The binder, an antibody Fv, covers a surface of large ribosomal subunit protein bL17 from Ureaplasma parvum serovar 3 that is built around a group of strands with exposed hydrophobic side chains. Helices and loops rich in charged residues border this patch. The heavy chain lies across the strands, while the light chain meets a neighboring helix and the loop that follows it.

Target sequence: MSYINKPGKTRAWRKMVSRQQVSDVISHGSIVTTKTKAKESQRHVDHLITLAKKNTLASRRAAAAILLGTNQHSADDLLRKLFNELGPKYANRAGGYTRVIKLGNRPGDNTEEAVLQLV

Starting design: VH: QVQLVQSGAEVKKPGASVKVSCKGSGYSFKYYFIHWVRQAPGQRLEWIGEILGYGRYEKYNQKFKGRVTLTVDISASTAYMELSSLRSEDTAVYYCARPQFGRATGIWGQGTLVTVSS VL: DVVMTQSPLSLPVTPGEPASISCRSSQSLVDSNGNSDLNWYLQKPGQSPQLLIYGVSVRASGVPDRFSGSGSGTDFTLKISRVEAEDVGVYYCMQDTFDPPTFGQGTKVEIK

Here is the predicted structure of the unmutated complex.
Amino acid sequence: MSYINKPGKTRAWRKMVSRQQVSDVISHGSIVTTKTKAKESQRHVDHLITLAKKNTLASRRAAAAILLGTNQHSADDLLRKLFNELGPKYANRAGGYTRVIKLGNRPGDNTEEAVLQLV
Amino acid sequence: QVQLVQSGAEVKKPGASVKVSCKGSGYSFKYYFIHWVRQAPGQRLEWIGEILGYGRYEKYNQKFKGRVTLTVDISASTAYMELSSLRSEDTAVYYCARPQFGRATGIWGQGTLVTVSS
Amino acid sequence: DVVMTQSPLSLPVTPGEPASISCRSSQSLVDSNGNSDLNWYLQKPGQSPQLLIYGVSVRASGVPDRFSGSGSGTDFTLKISRVEAEDVGVYYCMQDTFDPPTFGQGTKVEIK
Repeated sequence: MSYINKPGKTRAWRKMVSRQQVSDVISHGSIVTTKTKAKESQRHVDHLITLAKKNTLASRRAAAAILLGTNQHSADDLLRKLFNELGPKYANRAGGYTRVIKLGNRPGDNTEEAVLQLV
Repeated sequence: QVQLVQSGAEVKKPGASVKVSCKGSGYSFKYYFIHWVRQAPGQRLEWIGEILGYGRYEKYNQKFKGRVTLTVDISASTAYMELSSLRSEDTAVYYCARPQFGRATGIWGQGTLVTVSS
Repeated sequence: DVVMTQSPLSLPVTPGEPASISCRSSQSLVDSNGNSDLNWYLQKPGQSPQLLIYGVSVRASGVPDRFSGSGSGTDFTLKISRVEAEDVGVYYCMQDTFDPPTFGQGTKVEIK
């Protein structure tokens, strides 16, 4: 019973956390997270910017399947921001829409942190 | 609306220090860098450094090495720039600025005039 | 440091006429991805700088379409297709590809 649900639940949960981090970057322009999560989310944010630059019905649907609401923006607001603001912003940029800045270990639990930010 | 509001003008003597504040409002302060830029009278803009609103990351123009300290108070949504060992050539308007689209700084404080005279 | 050189330094214009400002960098601003972080600012009299153009050619939000940026490598241009009285001030180019970020010396645009 619990054996079968555990692998699928863990993967689905990690996917939801990743989507929230990516959505937070689109919403706020940068986030502070663990170094591992920042590197993982970097690829997804760069992918979203690529979709925004394409600006087709298919690319809008693909981006809508990724974005979640944040405390500042609904998912629809973020979709509009992505395609109406960020796509044009990076139209002349050939890649590398984000960077990861290492912050070292946070006090208390020694977890390595980083900033993931739009460039 | 996103805004940066700076502390008022300062008059200092050579050798003193000055600390300029920059309060951010209308956004989540800890997610963004604050850049510091100065402009001496009739001169070009000059980048001083940057600090993350979360803290724990600062970068300085080597020209100011050892004289500038950047800090933040997250709970007050305020960045500070302290410049020590002031000289007359440090007379300038000091600006804080925030990135608006990626790294491009599009939100600027109103500026703080620092006058250094004997 | 990367030196940014603007031309002309003073640009008197007649309202309604075009204006063009050149900015040259001491080294190529092209990064490993082929991008250049070249920005343009306007500082109106008594005001803080305002972002006009970033990433060579992208207009900042609220900037009129009479402003356009172009260029590559070491040579960049800001054009104003039809100058208006509100466009007076000092224009700065700024590179952010290399540390430290550096500004040009400015081009003062004024009505003649």

All structures and outcomes here come from computational prediction and comparison, and none is measured. Numbering is sequential along each chain and follows no antibody convention. Binder residues are marked heavy or light, and all others belong to the target. The variants form a ranked series, each compared with the working design, meaning the best one so far.

## Round 1

Heavy F33T, heavy F101Y and light N35Q are made together. In the starting design, heavy F33 rests on I101 and Q117, and the backbone of heavy F101 hydrogen-bonds to K89. Light N35 lies against R93 and bonds to the backbone of A94 and G95.

The calculation strongly disfavors the combination, and the starting design stays. The variant has no reliable predicted placement, so the loss cannot be traced to any contact or single substitution.

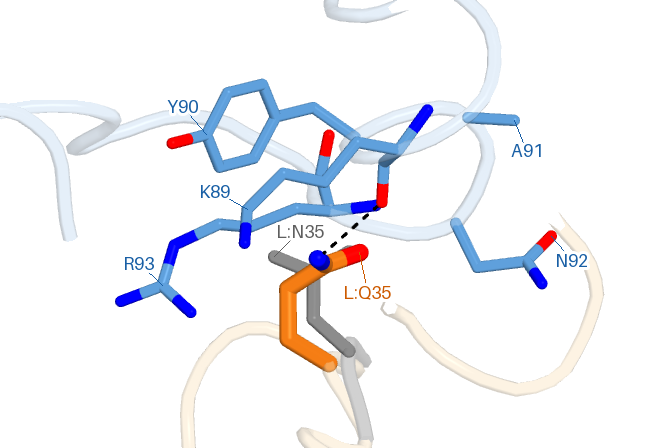
Light N35Q near target K89 to R93, with the old binder laid onto the new pose, the old side chain gray, the new one orange and target residues blue. The close-ups each come from a single predicted structure, whose polar contacts are dashed; some don't hold up in repeat predictions, and the text doesn't count them.

## Round 2

This round combines heavy Y31H, heavy F101Y and light N35G. Heavy Y31 touches H28 and I31 and bonds through its backbone to S30. Heavy F101 and light N35 hold K89 and the R93 loop, as before.

The set is strongly favored by the calculation and becomes the working design. Heavy H31 keeps the S30 bond, contacts I31 and V32, and bonds to the V32 backbone. Heavy Y101 settles against E85, while light G35 only grazes N92 and R93. Heavy L52 also gains V32, and heavy Y54 gains E113. This round alone cannot divide the credit among the substitutions.

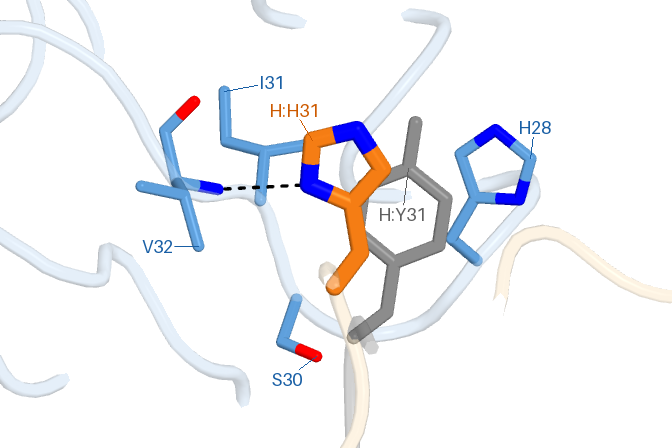
Heavy Y31H with target H28, S30, I31 and V32.

## Round 3

Heavy H31Y restores tyrosine where the histidine contacts S30, I31 and V32. The calculation has no clear preference, so histidine stays. Tyrosine returns to H28 and I31 and keeps the backbone bond to S30. Either ring appears adequate, which suggests that the previous gain comes mostly from one or both of the other substitutions.

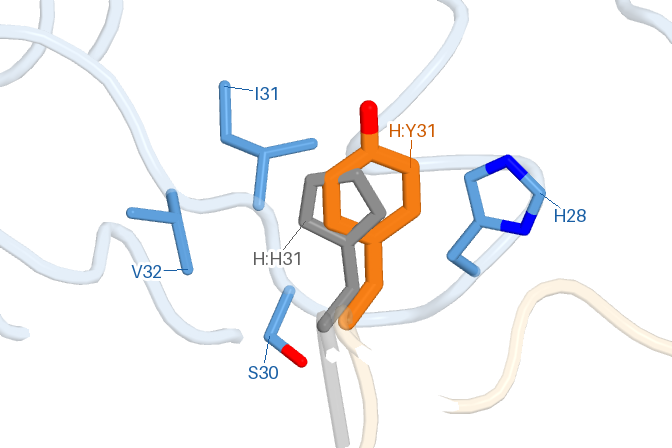
Heavy H31Y with target H28, S30, I31 and V32.

## Round 4

Heavy L52H replaces a leucine seated on the hydrophobic strand residues V32, L103 and V115. The result is about even, and leucine is retained. Histidine keeps V115 and hydrogen-bonds to S30, while heavy H31 loses I31 and V32. The new polar contact may offset the lost hydrophobic packing.

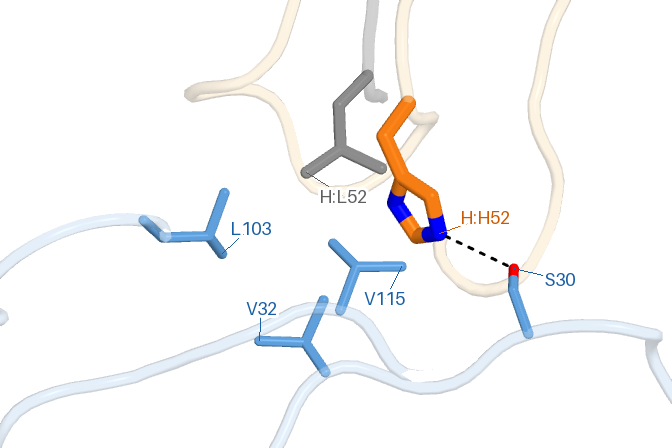
Heavy L52H with target S30, V32, L103 and V115.

## Round 5

The substitutions are heavy R56M, heavy G102I and light G35Q. Heavy R56 forms a salt bridge with E113, leans on L103 and bonds to the backbone of L103, G104 and N105. Heavy G102 makes faint contact with L86, K89, Y90, L118 and V119, as light G35 does with N92 and R93.

Strongly disfavored by the calculation, the variant is dropped. No dependable pose emerges. Methionine cannot reproduce the polar bonds of arginine, and either glycine site may lack room for a side chain, but these possibilities are not separated.

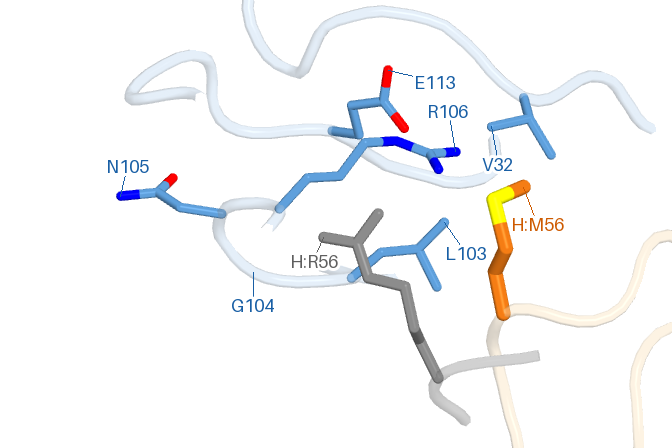
Heavy R56M with target V32, L103 to R106 and E113.

## Round 6

Heavy K30L, heavy E50Q and light G35Y alter residues at the margin of contact. Heavy K30 is near V32, heavy E50 near R99, and light G35 near N92 and R93.

The calculation disfavors them by a wide margin, leaving the working design unchanged. The modelled complex is too uncertain to show why. Residues with little direct contact may still matter for loop shape or charge balance.

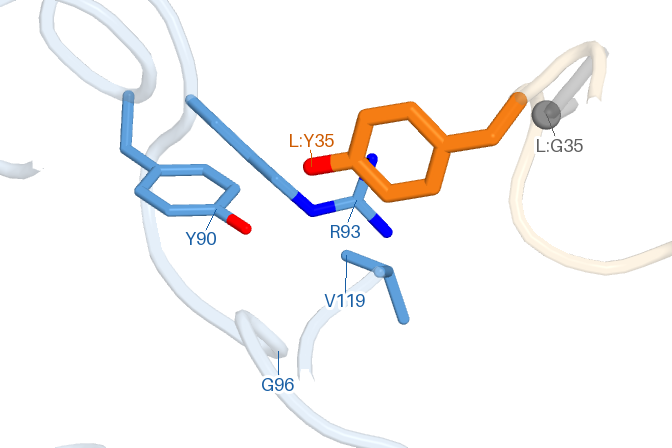
Light G35Y near target Y90, R93, G96 and V119, with the old binder laid onto the new pose.

## Round 7

Heavy L52F puts an aromatic ring in place of the leucine on V32, L103 and V115. It is slightly favored by the calculation and is carried forward. Phenylalanine covers V32 and V115. Elsewhere, heavy Y101 gains a backbone bond to K89 and heavy H31 releases V32. A flat, nonpolar ring plausibly suits this strand surface a little better than leucine or the more polar histidine.

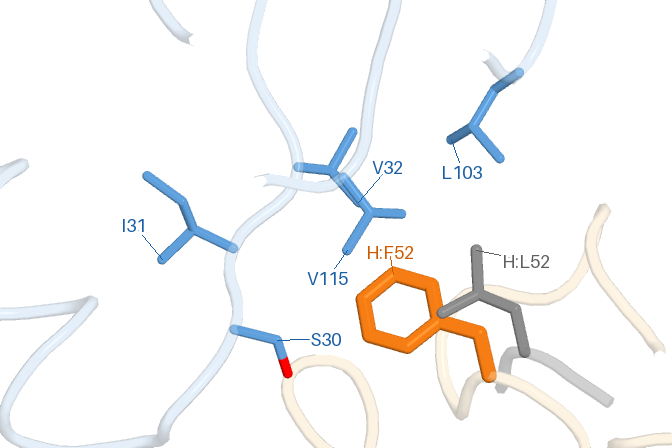
Heavy L52F with target S30, I31, V32, L103 and V115.

## Round 8

Heavy G26H adds a side chain to a glycine whose backbone bonds to Q72. The calculation is indifferent, and glycine remains. Histidine only brushes Q72, but heavy Y27 and heavy Y32 take up contacts with that residue, perhaps compensating for the lost bond.

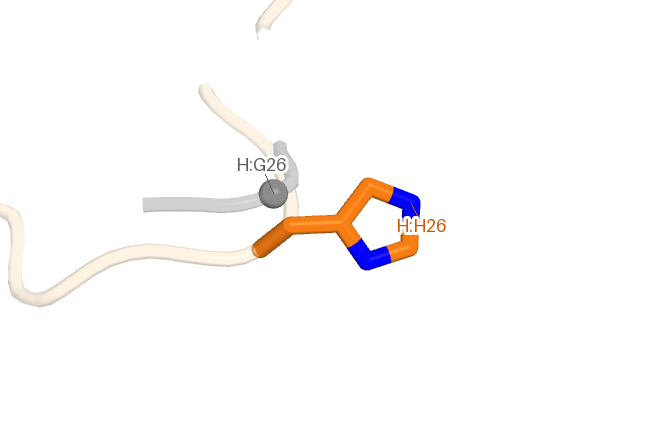
Heavy G26H, with no target residue close enough to be drawn.

## Round 9

Heavy Q100H changes a CDR-H3 residue that bonds through its backbone to K81, in a target helix. This substitution is strongly disfavored by the calculation, so glutamine is kept. The binder can no longer be placed with confidence. Because histidine could offer the same backbone bond, the contacts do not explain the loss, although the ring may disturb the loop's shape.

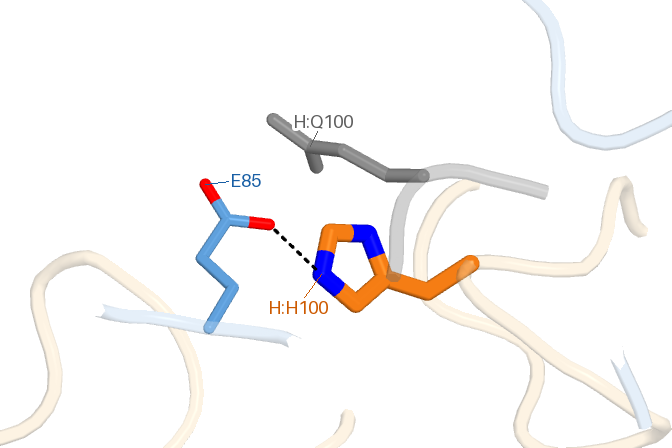
Heavy Q100H with target E85.

## Round 10

Heavy F52W enlarges the ring lying on V32 and V115. The calculation strongly disfavors tryptophan, and phenylalanine stays. No trustworthy arrangement of the complex is obtained. Since leucine, histidine and phenylalanine are all accommodated, the double ring probably exceeds the available space.

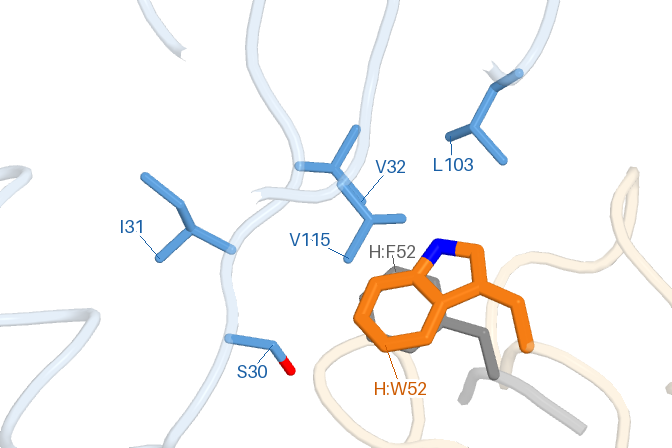
Heavy F52W with target S30, I31, V32, L103 and V115.

## Round 11

Heavy Y101F removes the hydroxyl from a tyrosine that rests on E85 and bonds through its backbone to K89. The change is heavily disfavored by the calculation and is not kept.

Phenylalanine preserves both contacts and adds K81, but heavy Q100 loses its bond to K81, and heavy H31 leaves H28 and I31. The hydroxyl thus appears important, although no direct bond explains its role. This supports heavy F101Y as a contributor in round 2, even though it does not rescue the round 1 combination.

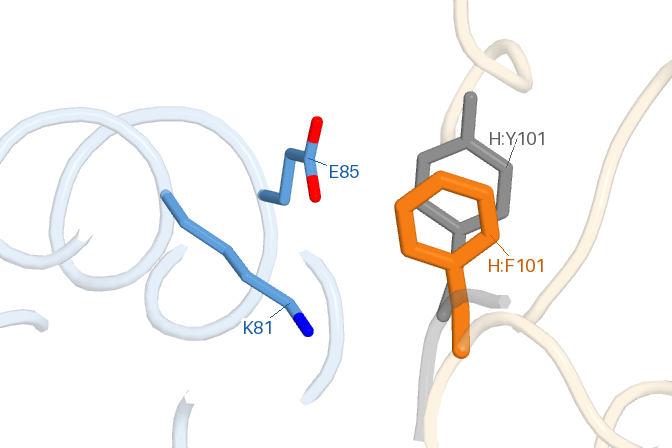
Heavy Y101F with target K81 and E85.

## Round 12

Heavy Y54M exchanges a ring on V32 for a flexible side chain. It is neither favored nor disfavored, and tyrosine remains. Methionine also lies against V32, suggesting that nonpolar contact matters more here than aromatic character.

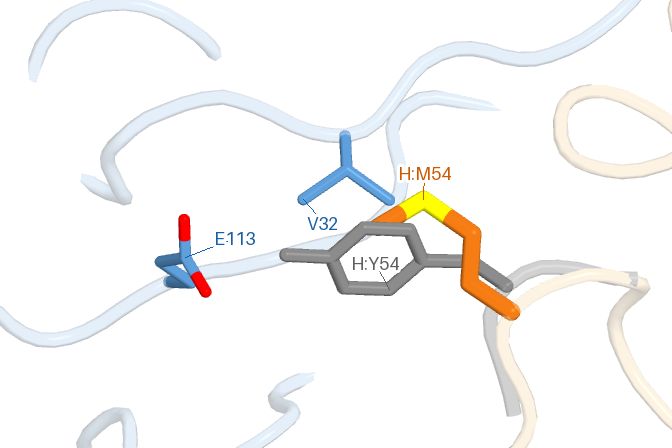
Heavy Y54M with target V32 and E113.

## Round 13

Light D37N neutralizes an aspartate that forms a salt bridge with K89 in the working design. The two variants come out about level, so aspartate stays. Asparagine makes only glancing contact with K89 and V119, while heavy R103 gains a backbone bond to V119. The salt bridge seems either dispensable or compensated.

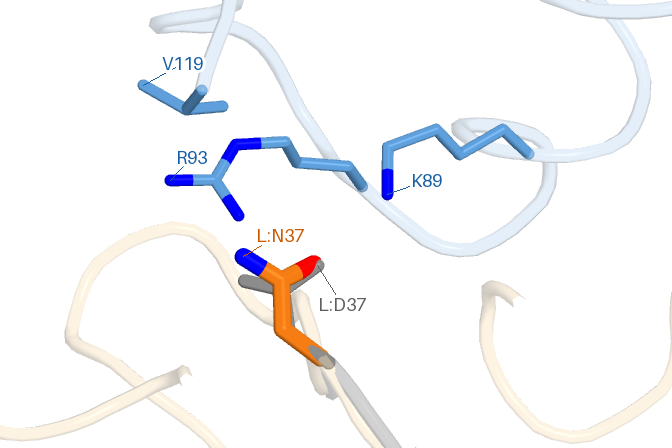
Light D37N with target K89, R93 and V119.

## Round 14

Heavy H31K, heavy Y32N and heavy F33Y change consecutive CDR-H1 residues. Heavy H31 contacts H28, S30 and I31, heavy Y32 both touches and hydrogen-bonds to H28, and heavy F33 rests on Q117.

The calculation strongly disfavors the set, and none of it is kept. The resulting pose is unreliable. Removing the rings around H28 is one possible cause, but heavy position 33 also changes, as it does in round 1.

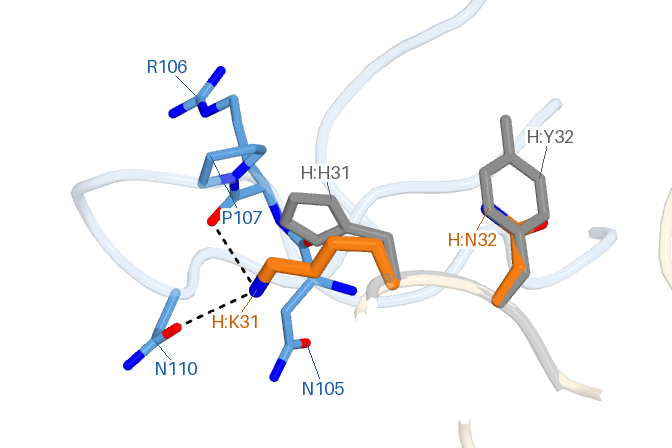
Heavy H31K and heavy Y32N near target N105, R106, P107 and N110, with the old binder laid onto the new pose.

## Round 15

Light N33Y replaces an asparagine that touches R93 and G95 and shares a backbone-to-backbone hydrogen bond with A94. Slightly favored by the calculation, it joins the working design.

Tyrosine keeps that bond and spreads across R93, A94, G95 and G96, while heavy R103 gains a backbone bond to V119. Alanine and glycine leave this target loop's backbone accessible, which probably offers a broad ring a good surface to lie on.

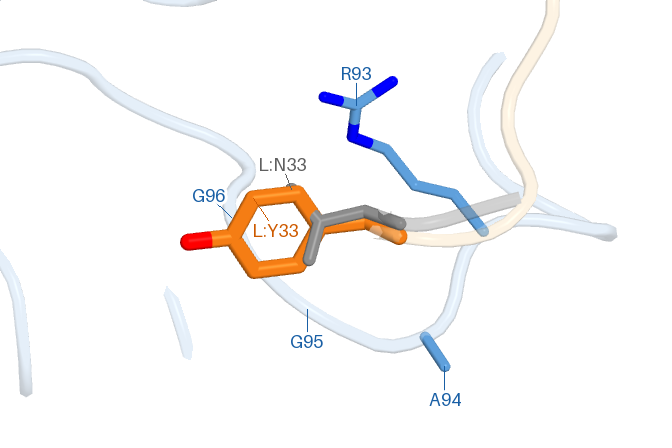
Light N33Y with target R93, A94, G95 and G96.

## Round 16

Heavy H31Y is tried in the updated working design, where histidine contacts H28 and I31 and bonds through its backbone to S30. The calculation finds little difference, and histidine is retained. Tyrosine shifts to V32 and keeps the S30 bond. That bond, which both rings preserve, may matter more than their exact packing.

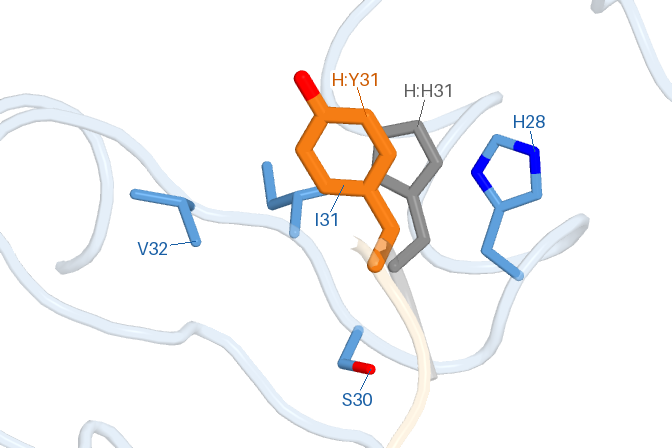
Heavy H31Y with target H28, S30, I31 and V32.

## Round 17

Heavy S28L replaces a small polar residue whose backbone bonds to Q72. The calculation disfavors it, so serine stays. Leucine lies against H28 and lacks the Q72 bond. Heavy H31 moves from H28 and I31 to V32, and heavy Q100 loses K81. The leucine may compete for H28 and unsettle the surrounding contacts.

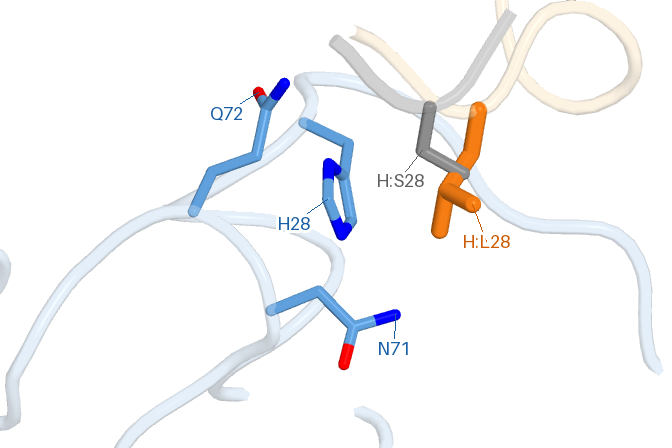
Heavy S28L with target H28, N71 and Q72.

## The resulting design

The best design overall is that of round 15, carrying heavy Y31H, heavy L52F, heavy F101Y, light N33Y and light N35G. The calculation strongly favors it over the start, and its interface is predicted with confidence.

Final design: VH: QVQLVQSGAEVKKPGASVKVSCKGSGYSFKHYFIHWVRQAPGQRLEWIGEIFGYGRYEKYNQKFKGRVTLTVDISASTAYMELSSLRSEDTAVYYCARPQYGRATGIWGQGTLVTVSS VL: DVVMTQSPLSLPVTPGEPASISCRSSQSLVDSYGGSDLNWYLQKPGQSPQLLIYGVSVRASGVPDRFSGSGSGTDFTLKISRVEAEDVGVYYCMQDTFDPPTFGQGTKVEIK

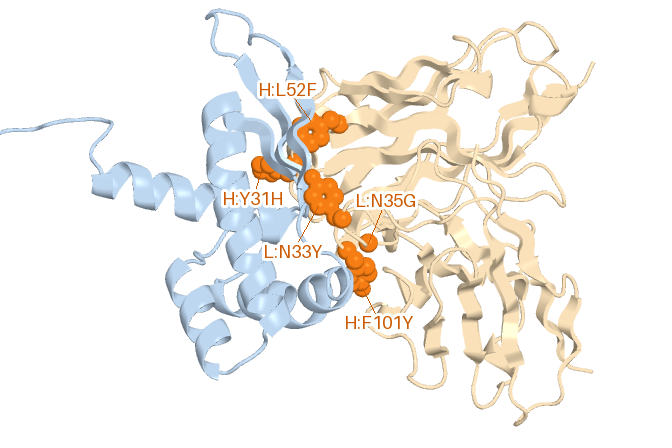
The whole final complex, with the target pale blue, the binder pale orange and side chains that differ from the start as orange spheres.

## What the predictions favor

Against the helix bearing E85 and K89, the predictions clearly prefer tyrosine to phenylalanine at heavy 101 and glutamine to histidine at heavy 100. Over the strand residues V32 and V115, they slightly favor phenylalanine at heavy 52, and they accept tyrosine or methionine at heavy 54. On the loop from R93 to G96, tyrosine at light 33 adds a small advantage. Near H28 and S30, histidine and tyrosine serve about equally at heavy 31.

The modelled interface also has salt bridges from heavy R56 to E113, heavy E50 to R99 and light D31 to R93, along with aromatic contacts from heavy Y32 and heavy F33. None of these residues is changed alone, so keeping them is a precaution, as is keeping glycine at heavy 102 and light 35. The predictions argue most directly against tryptophan at heavy 52, histidine at heavy 100, loss of the hydroxyl at heavy 101 and, less strongly, leucine at heavy 28.